# Designing a nanobody against a molybdopterin synthase sulfur carrier subunit

The target is the molybdopterin synthase sulfur carrier subunit of an unclassified Candidatus Bathyarchaeota archaeon.

Target sequence: MINVTVKFFTTLREITGTRERTIEIGEETMVEEVLDKLREEYGKAFEEYVYEKDGKQLSSGLQFLVDGRNIFTISGQKTKLSQNSVLAIIPPIEGGFTA

Starting nanobody: QVQLQESGGGLVQAGGSLRLSCAASGGTGRLFPAAWFRQAPGKAREFAAGINVLGGRTDYEDSVKGRFTISRDNAKNTMYLQMNSLKPEDTAVYYCAALYEVLDSSGEIDDFISYWGKGTQVTVSS

Co-folded model of the target and the binder:
Amino acid sequence: MINVTVKFFTTLREITGTRERTIEIGEETMVEEVLDKLREEYGKAFEEYVYEKDGKQLSSGLQFLVDGRNIFTISGQKTKLSQNSVLAIIPPIEGGFTA
Amino acid sequence: QVQLQESGGGLVQAGGSLRLSCAASGGTGRLFPAAWFRQAPGKAREFAAGINVLGGRTDYEDSVKGRFTISRDNAKNTMYLQMNSLKPEDTAVYYCAALYEVLDSSGEIDDFISYWGKGTQVTVSS
């Protein structure tokens, strides 16, 4: 078992109620599996924000970093996690015409 | 406070070109990521082009691919949108937007904040 920290920002903090979450997972666990656990725990709001409408592809407006590296320069959702890895979910450009 | 300022808009004949600039000032973080959005009369604001610092990736809305090119000059903290082969349907207010990192006292990312420019009008006559 390994510990992984998921960091949330902006809207995801509202959806999850926290700035970060440390979870215990099996060795060889991939980003996809971590996101699936979070989707199950936080429900439809998390799913609609993090995934495209197909429920499979990650939203193109977000960036997913494992230890500071964009997962799409590694193995995408199949990127493996290590002990004390940090998965940061970087928010999209949000808002507009705010005075 | 971070300010984004667009420039380079105006009136141009169909087939012509314009180059929009988005200059950022007042921030302590870096531009990350940044994009151009546009709002045509009577329509919702839509994404046009974006650039992601971490991957160096650019993305374009389908109707502008091959005609628009986004770029950035990190030394000037400025983003550009080169618009070629302009069509009347490109007429819109163009907004630049950027996501800025907020750092804590130890220099780690603590938050992200989005900033928007006021917009610049682009009008393409037939």
């Amino acid at each position: 078992m390994i510990n992984v920290t998921v960091k949330f920002f902006t809207t995801l903090r509202e959806i999850t109620g926290t700035r970060e979450r440390t979870i215990e997972i099996g060795e060889e666990t991939m980003v996809e599996e971590v996101l699936d656990k979070l989707r199950e725990e936080y429900g439809k709001a998390f799913e609609e924000y993090v995934y495209e409408k197909d429920g499979k592809q990650l939203s193109s407006g977000l960036q997913f970093l494992v230890d500071g590296r964009n997962i799409f320069t590694i193995s995408g959702q199949k990127t493996k996690l290590s002990q004390n890895s940090v998965l940061a979910i970087i928010p999209p450009i949000e808002g507009g015409f705010t005075a | 406070q971070v300010q984004l300022q667009e420039s380079g808009g105006g009136l141009v004949q169909a087939g012509g070109s314009l180059r929009l600039s988005c200059a950022a000032s007042g921030g302590t973080g870096r531009l990350f990521p940044a994009a151009w959005f546009r709002q045509a009369p009577g329509k919702a604001r839509e994404f046009a082009a974006g650039i992601n610092v971490l991957g160096g990736r650019t993305d374009y809305e389908d109707s502008v691919k091959g005609r628009f090119t986004i770029s950035r000059d990190n030394a000037k903290n400025t983003m550009y949108l080169q618009m070629n082969s302009l069509k009347p349907e490109d007429t819109a207010v163009y907004y630049c937007a950027a996501l800025y990192e907020v750092l804590d006292s130890s220099g780690e990312i603590d938050d992200f904040i989005s900033y928007w420019g006021k917009g610049t009008q682009v009008t393409v006559s037939s």

Both chains are numbered sequentially, without an antibody numbering scheme. All structures and binding effects here are computed estimates that still need testing by experiment.

The site combines a hydrophobic patch (target F9, L65, I90, P91 and I93), the positively charged R13 and R19, and a tail running from E94 to F97. Target S60, Q63, N70 and F72 lie nearby. The starting nanobody, which is the current lead until another design outranks it, meets this surface with its three CDR loops and with framework residues R45 and W116.

## L54T and I109V

What happens with the smaller side chains of L54T in CDR2 and I109V in CDR3? Computed binding goes down sharply. In the current lead, binder L54 rests on target L65, and binder I109 on target F9. Both replacements remove hydrophobic surface, but the design has no reliable pose to show which matters.

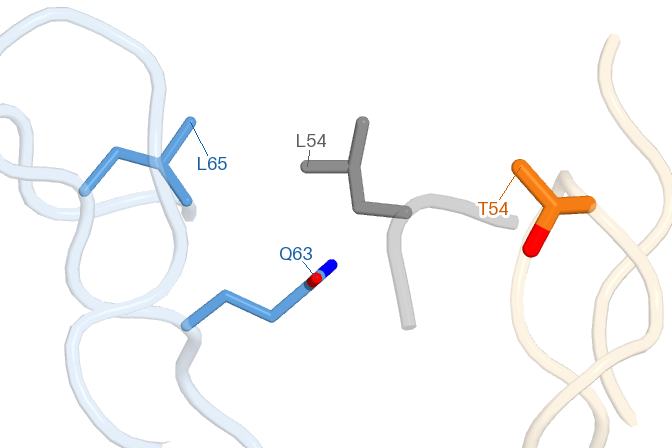
L54T near target Q63 and L65, overlaid on the earlier pose, with the old side chain gray, the new one orange and target residues blue. Here and below, any dashes link polar atoms that lie close in one sampled model; the text goes by what most predictions agree on, which may be fewer bonds.

## D111E and F112E

Can CDR3 take two glutamates, D111E and F112E? The design ranks far worse and cannot be placed with confidence. Binder D111 normally forms a salt bridge with target R13, while binder F112 lies against target F9, I90 and P91. Putting a charge on that nonpolar surface is probably costly.

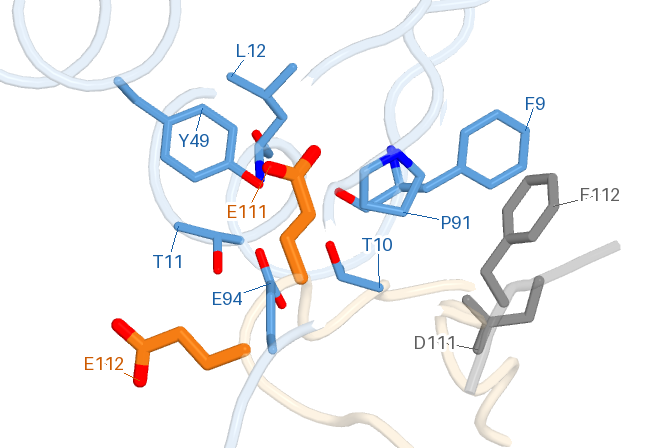
D111E and F112E overlaid on the earlier pose, near target F9, T10, P91 and E94.

## A98L and L99V

How does CDR3 respond to A98L with L99V? The pair is computed to be strongly unfavorable. Binder A98 only grazes target I93, and binder L99 contacts target P91. Leucine may crowd the first spot and valine fall short of the second, though no dependable pose confirms either.

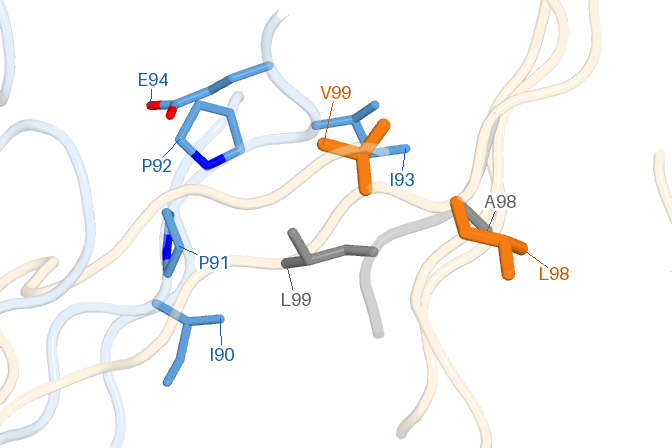
A98L and L99V overlaid on the earlier pose, along target I90 to E94.

## F112S and S114R

What do the CDR3 replacements F112S and S114R bring? A large drop in computed binding, and an uncertain pose. Serine removes the binder's ring from target F9, I90 and P91. Arginine could in principle pair with target E94, but it displaces the compact binder S114, which fits against target I93 and E94 and hydrogen-bonds to the latter's backbone.

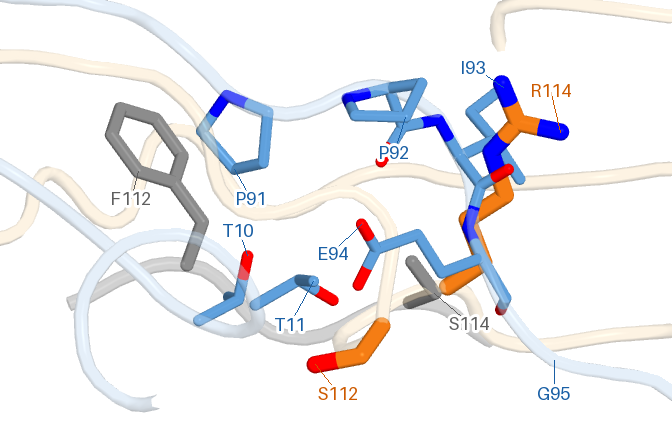
F112S and S114R overlaid on the earlier pose, near target T10 and P91 to G95.

## L99E and D110L

Suppose CDR3 moves a charge, through L99E and D110L? This design ranks much worse, with no clear docking arrangement. Binder D110 ordinarily hydrogen-bonds through backbone to target R13 and R19 and forms a salt bridge with R19. Leucine cannot make that bridge, and glutamate seems a poor partner for target P91.

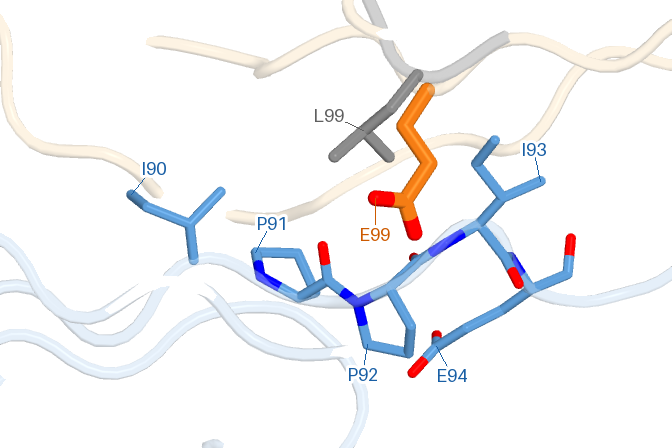
L99E overlaid on the earlier pose, along target I90 to E94.

## A35Y, A97V and F112V

Is there room for A35Y in CDR1 with A97V and F112V in CDR3? Computed binding falls steeply, and the pose is unresolved. Binder A35 brushes target I93 and binder A97 sits against it, so larger residues may crowd it. Valine at binder 112 stays hydrophobic but lacks the ring's broad face.

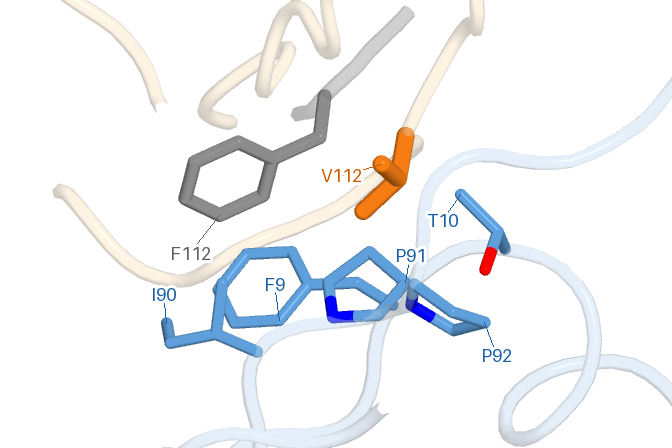
F112V overlaid on the earlier pose, near target F9, I90 and P91.

## F32Q, A97M and D111Y

What about F32Q in CDR1 with A97M and D111Y in CDR3? The combination is computed to be highly unfavorable and yields no trustworthy pose. It removes the binder ring that contacts target I90, adds bulk beside target I93 and neutralizes the partner of target R13. Any of these could be responsible.

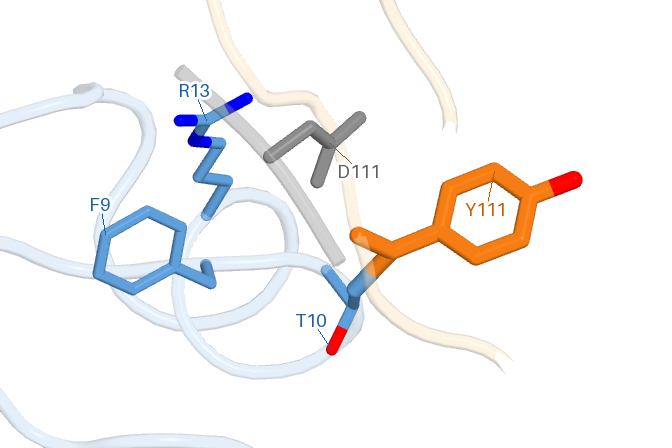
D111Y with target F9, T10 and R13.

## A34S and D111N

Are subtler replacements, A34S in CDR1 and D111N in CDR3, tolerated? The design ranks far worse, without a settled pose. Binder A34 hardly reaches target I93. Asparagine keeps the shape of binder D111 but not its charge, so the salt bridge to target R13 is a plausible casualty.

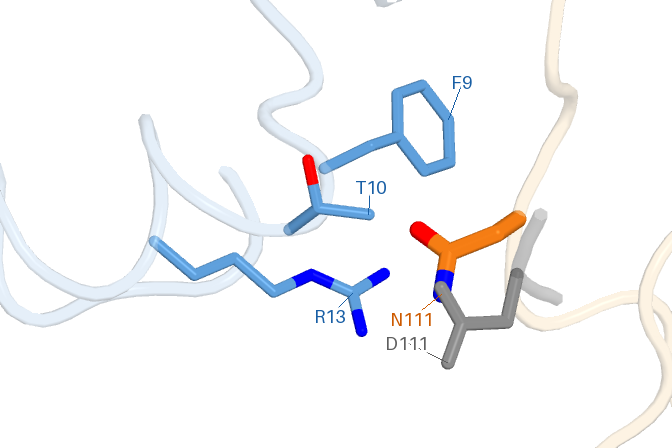
D111N with target F9, T10 and R13.

## P33A and L54T

How does L54T fare alongside P33A in CDR1? Computed binding goes up substantially, and this design becomes the current lead. The contacts explain little. Binder A33 skims target I93, as the proline did, and binder T54 finds no steady partner. Binder F32 gains contact with target Q63, while binder L99 loosens from target P91. Removing proline may let CDR1 settle differently, but neither replacement is tested alone.

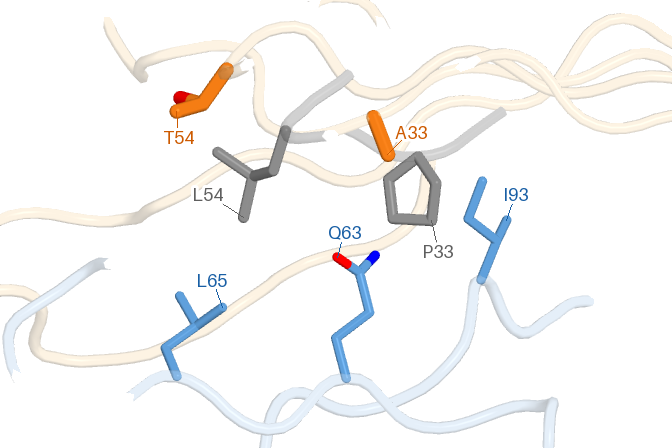
P33A and L54T with target Q63, L65 and I93.

## L99W and D110E

Does CDR3 welcome the larger residues of L99W and D110E? The design ranks far below the current lead, and its pose is unreliable. Binder L99 only skirts target I90 to I93, yet tryptophan may not fit there. Glutamate keeps the charge of binder D110, but its extra length could misalign the bridge to target R19.

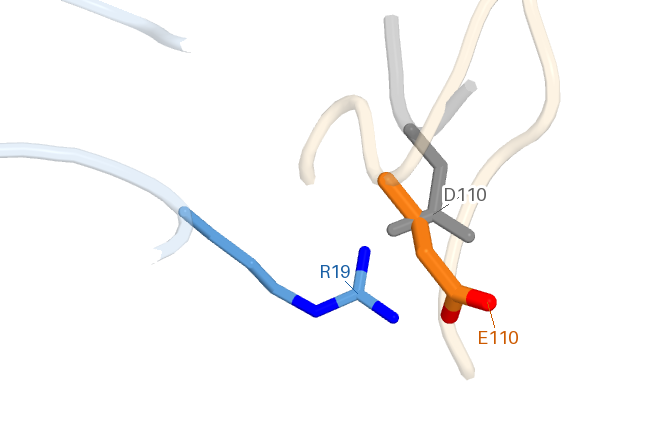
D110E with target R19.

## N52H and S114V

What follows from N52H in CDR2 and S114V in CDR3? Computed binding goes down markedly, and the nanobody shifts. Binder N52 hydrogen-bonds to target Q63, whereas histidine meets target F97, T98 and A99 instead. Valine keeps contact with target I93 but lacks serine's hydroxyl, and the bonds from binder 114 and W116 to the target E94 backbone disappear. A new salt bridge from binder R45 to target E94 apparently cannot compensate.

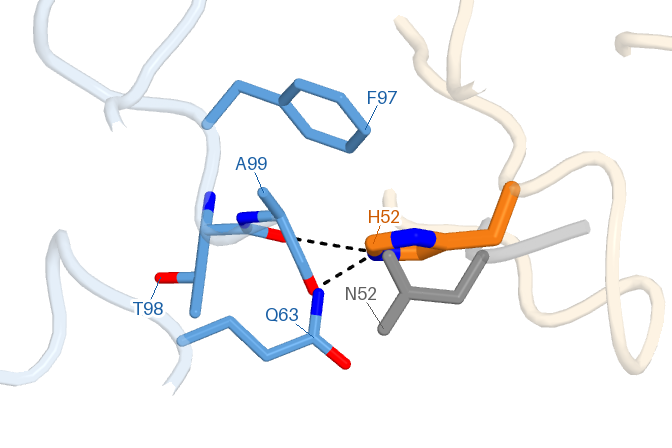
N52H with target Q63, F97, T98 and A99.

## I109V and F112Y

How do I109V and F112Y work together in CDR3? The design ranks better and becomes the current lead. Binder V109 still contacts target F9, and binder Y112 still covers target F9, I90 and P91. The unchanged contacts leave the gain unexplained, but they suggest that either aromatic ring suits this patch.

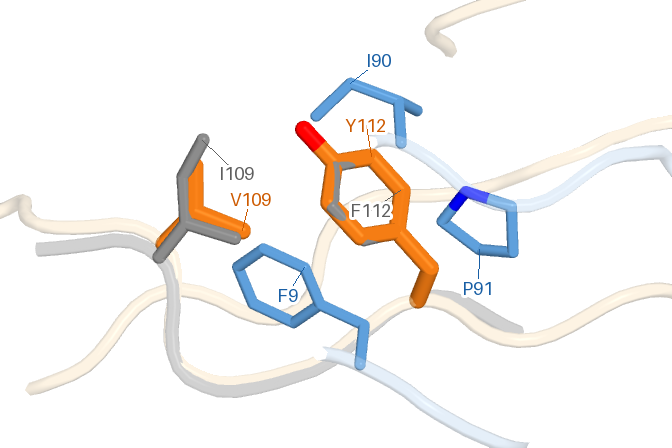
I109V and F112Y with target F9, I90 and P91.

## N52S and S114N

Can serine and asparagine trade places, as N52S and S114N? The exchange is computed to be very unfavorable. Binder 52 leaves target Q63 for target A99. Binder N114 keeps the bond to the target E94 backbone, but binder W116 loses its own, and binder A97 and W116 both leave target I93. CDR1 picks up the target's tail, which seems a poor substitute.

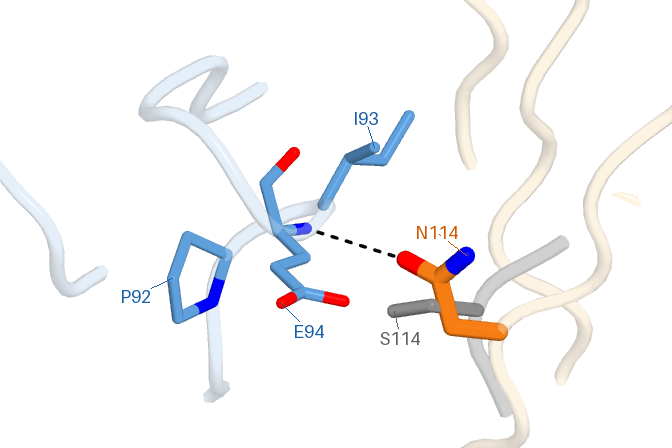
S114N with target P92, I93 and E94.

## N52K, G55D and Y112F

What comes of N52K and G55D in CDR2, with Y112F restoring phenylalanine in CDR3? Computed binding goes up, and all three enter the current lead. In place of asparagine's bond to target Q63, the longer binder K52 reaches the backbone of target S60 and lies along G61 and Q63. Binder D55 contacts target N70, where glycine had no steady partner, and binder F112 retains the ring's contacts. Binder F32 also gains a backbone hydrogen bond with target Q63. The broader CDR2 contact may explain the gain, though the replacements cannot be separated.

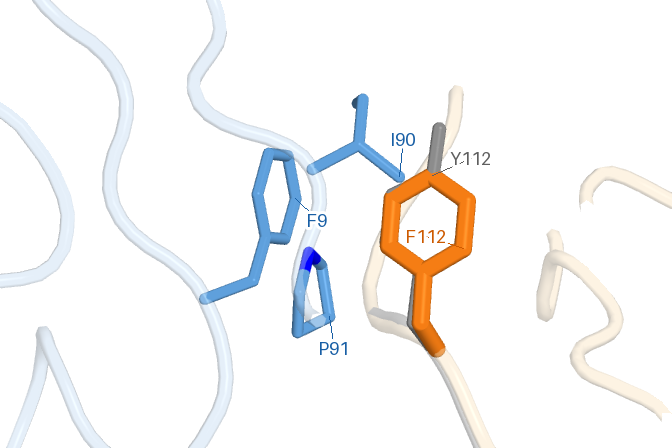
Y112F with target F9, I90 and P91.

## R57P and D110I

Where do R57P in CDR2 and D110I in CDR3 leave the design? It ranks much worse. Proline gives up the contact of binder R57 with target F72. Binder I110 keeps a backbone bond to target R13 but loses both the hydrogen bond and the salt bridge to R19, again suggesting that aspartate matters here.

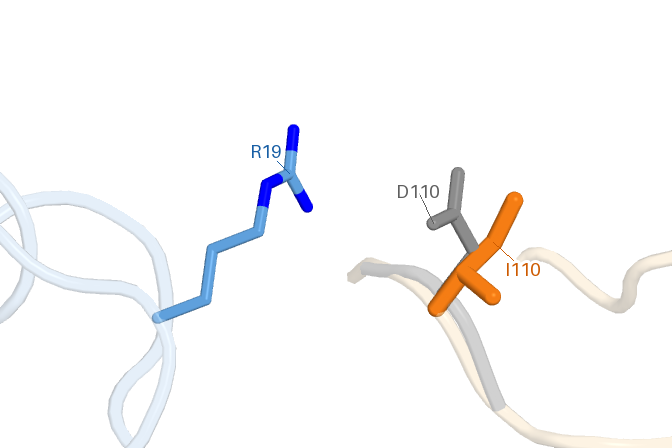
D110I with target R19.

## K52Y and S106D

What is the effect of K52Y in CDR2 with S106D in CDR3? Computed binding drops a long way. Binder Y52 contacts and hydrogen-bonds to target Q63 but gives up lysine's hold on target S60 and G61. Binder F32 also loses its bond to Q63. Binder 106 has no steady contact before or after, so tyrosine is the likelier cause, although the added charge could act indirectly.

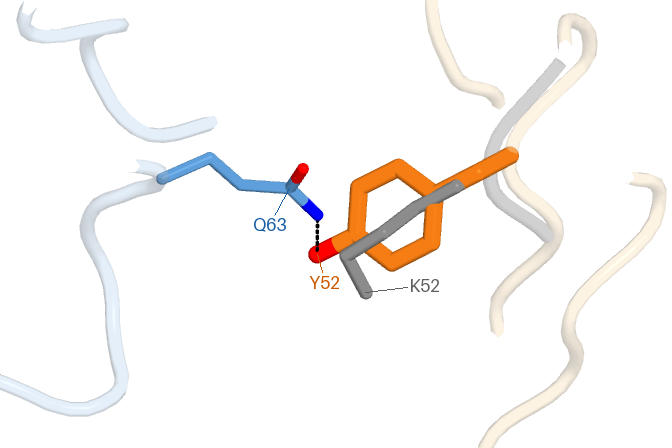
K52Y with target Q63, the old binder overlaid on the new pose.

## T54D and S114T

How do T54D in CDR2 and S114T in CDR3 compare with the current lead? The design ranks worse. By now binder T54 hydrogen-bonds to target Q63 and N70 and touches L65, whereas aspartate keeps only a contact with N70. Binder T114 retains a hydroxyl but loses the bond to the target E94 backbone, perhaps because its methyl group gets in the way.

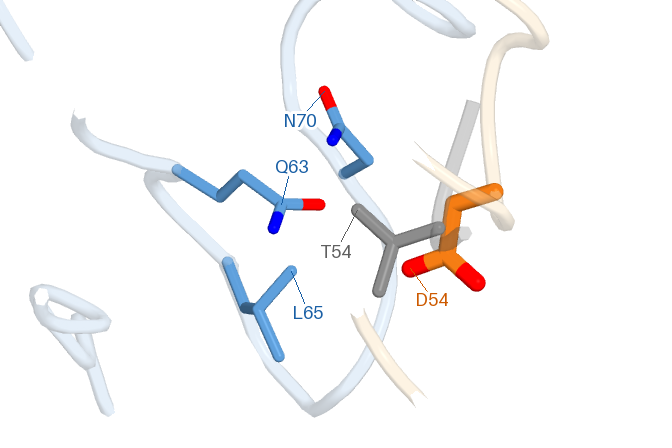
T54D with target Q63, L65 and N70.

## D59G, D110S and S114L

What about D59G in CDR2 with D110S and S114L in CDR3? The set is computed to be strongly unfavorable, with no convincing pose. Binder D59 only brushes target S60. The likelier losses are the charge facing target R19 and the small hydroxyl-bearing side chain beside target E94.

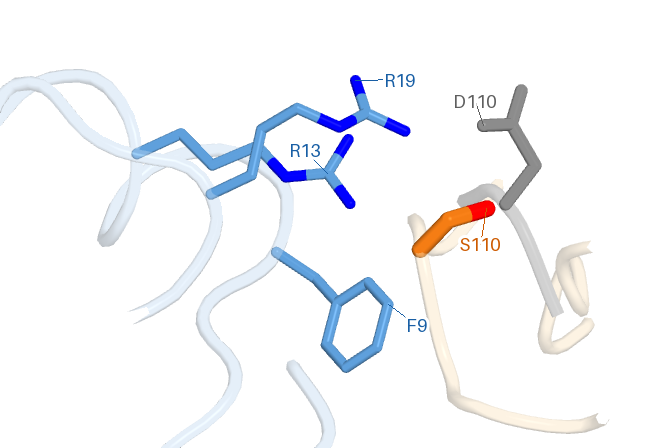
D110S overlaid on the earlier pose, near target F9, R13 and R19.

## The best design

The best design carries P33A, N52K, L54T, G55D and I109V. It ranks far better than the start, and its interface is predicted with confidence.

Final sequence: QVQLQESGGGLVQAGGSLRLSCAASGGTGRLFAAAWFRQAPGKAREFAAGIKVTDGRTDYEDSVKGRFTISRDNAKNTMYLQMNSLKPEDTAVYYCAALYEVLDSSGEVDDFISYWGKGTQVTVSS

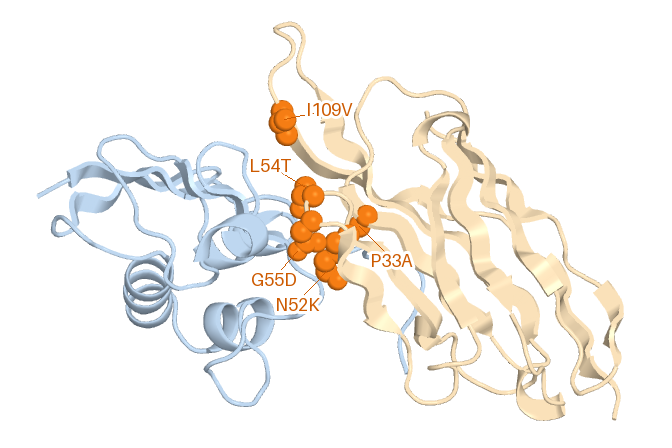
The final complex, with the target pale blue, the binder pale orange and side chains that differ from the start as orange spheres.

## What this target wants

Because replacements come in groups, these preferences are inferences. The predictions favor an aromatic ring at binder 112 over target F9, I90 and P91, supported by binder F32, L99 and valine or isoleucine at 109. They favor aspartates at binder 110 and 111, facing target R19 and R13. Along target I93 and E94, they favor small residues at binder 33 and 97, serine at 114, and W116 bonded to the target backbone. In CDR2, they favor a long lysine at 52 reaching target S60, threonine at 54 among target Q63, L65 and N70, and D55 and R57 beside target N70 and F72.

The predictions argue against removing the ring at binder 112, neutralizing or lengthening either CDR3 aspartate, adding bulk around target I93, and trading the bonds to the target E94 backbone for contacts farther along the tail.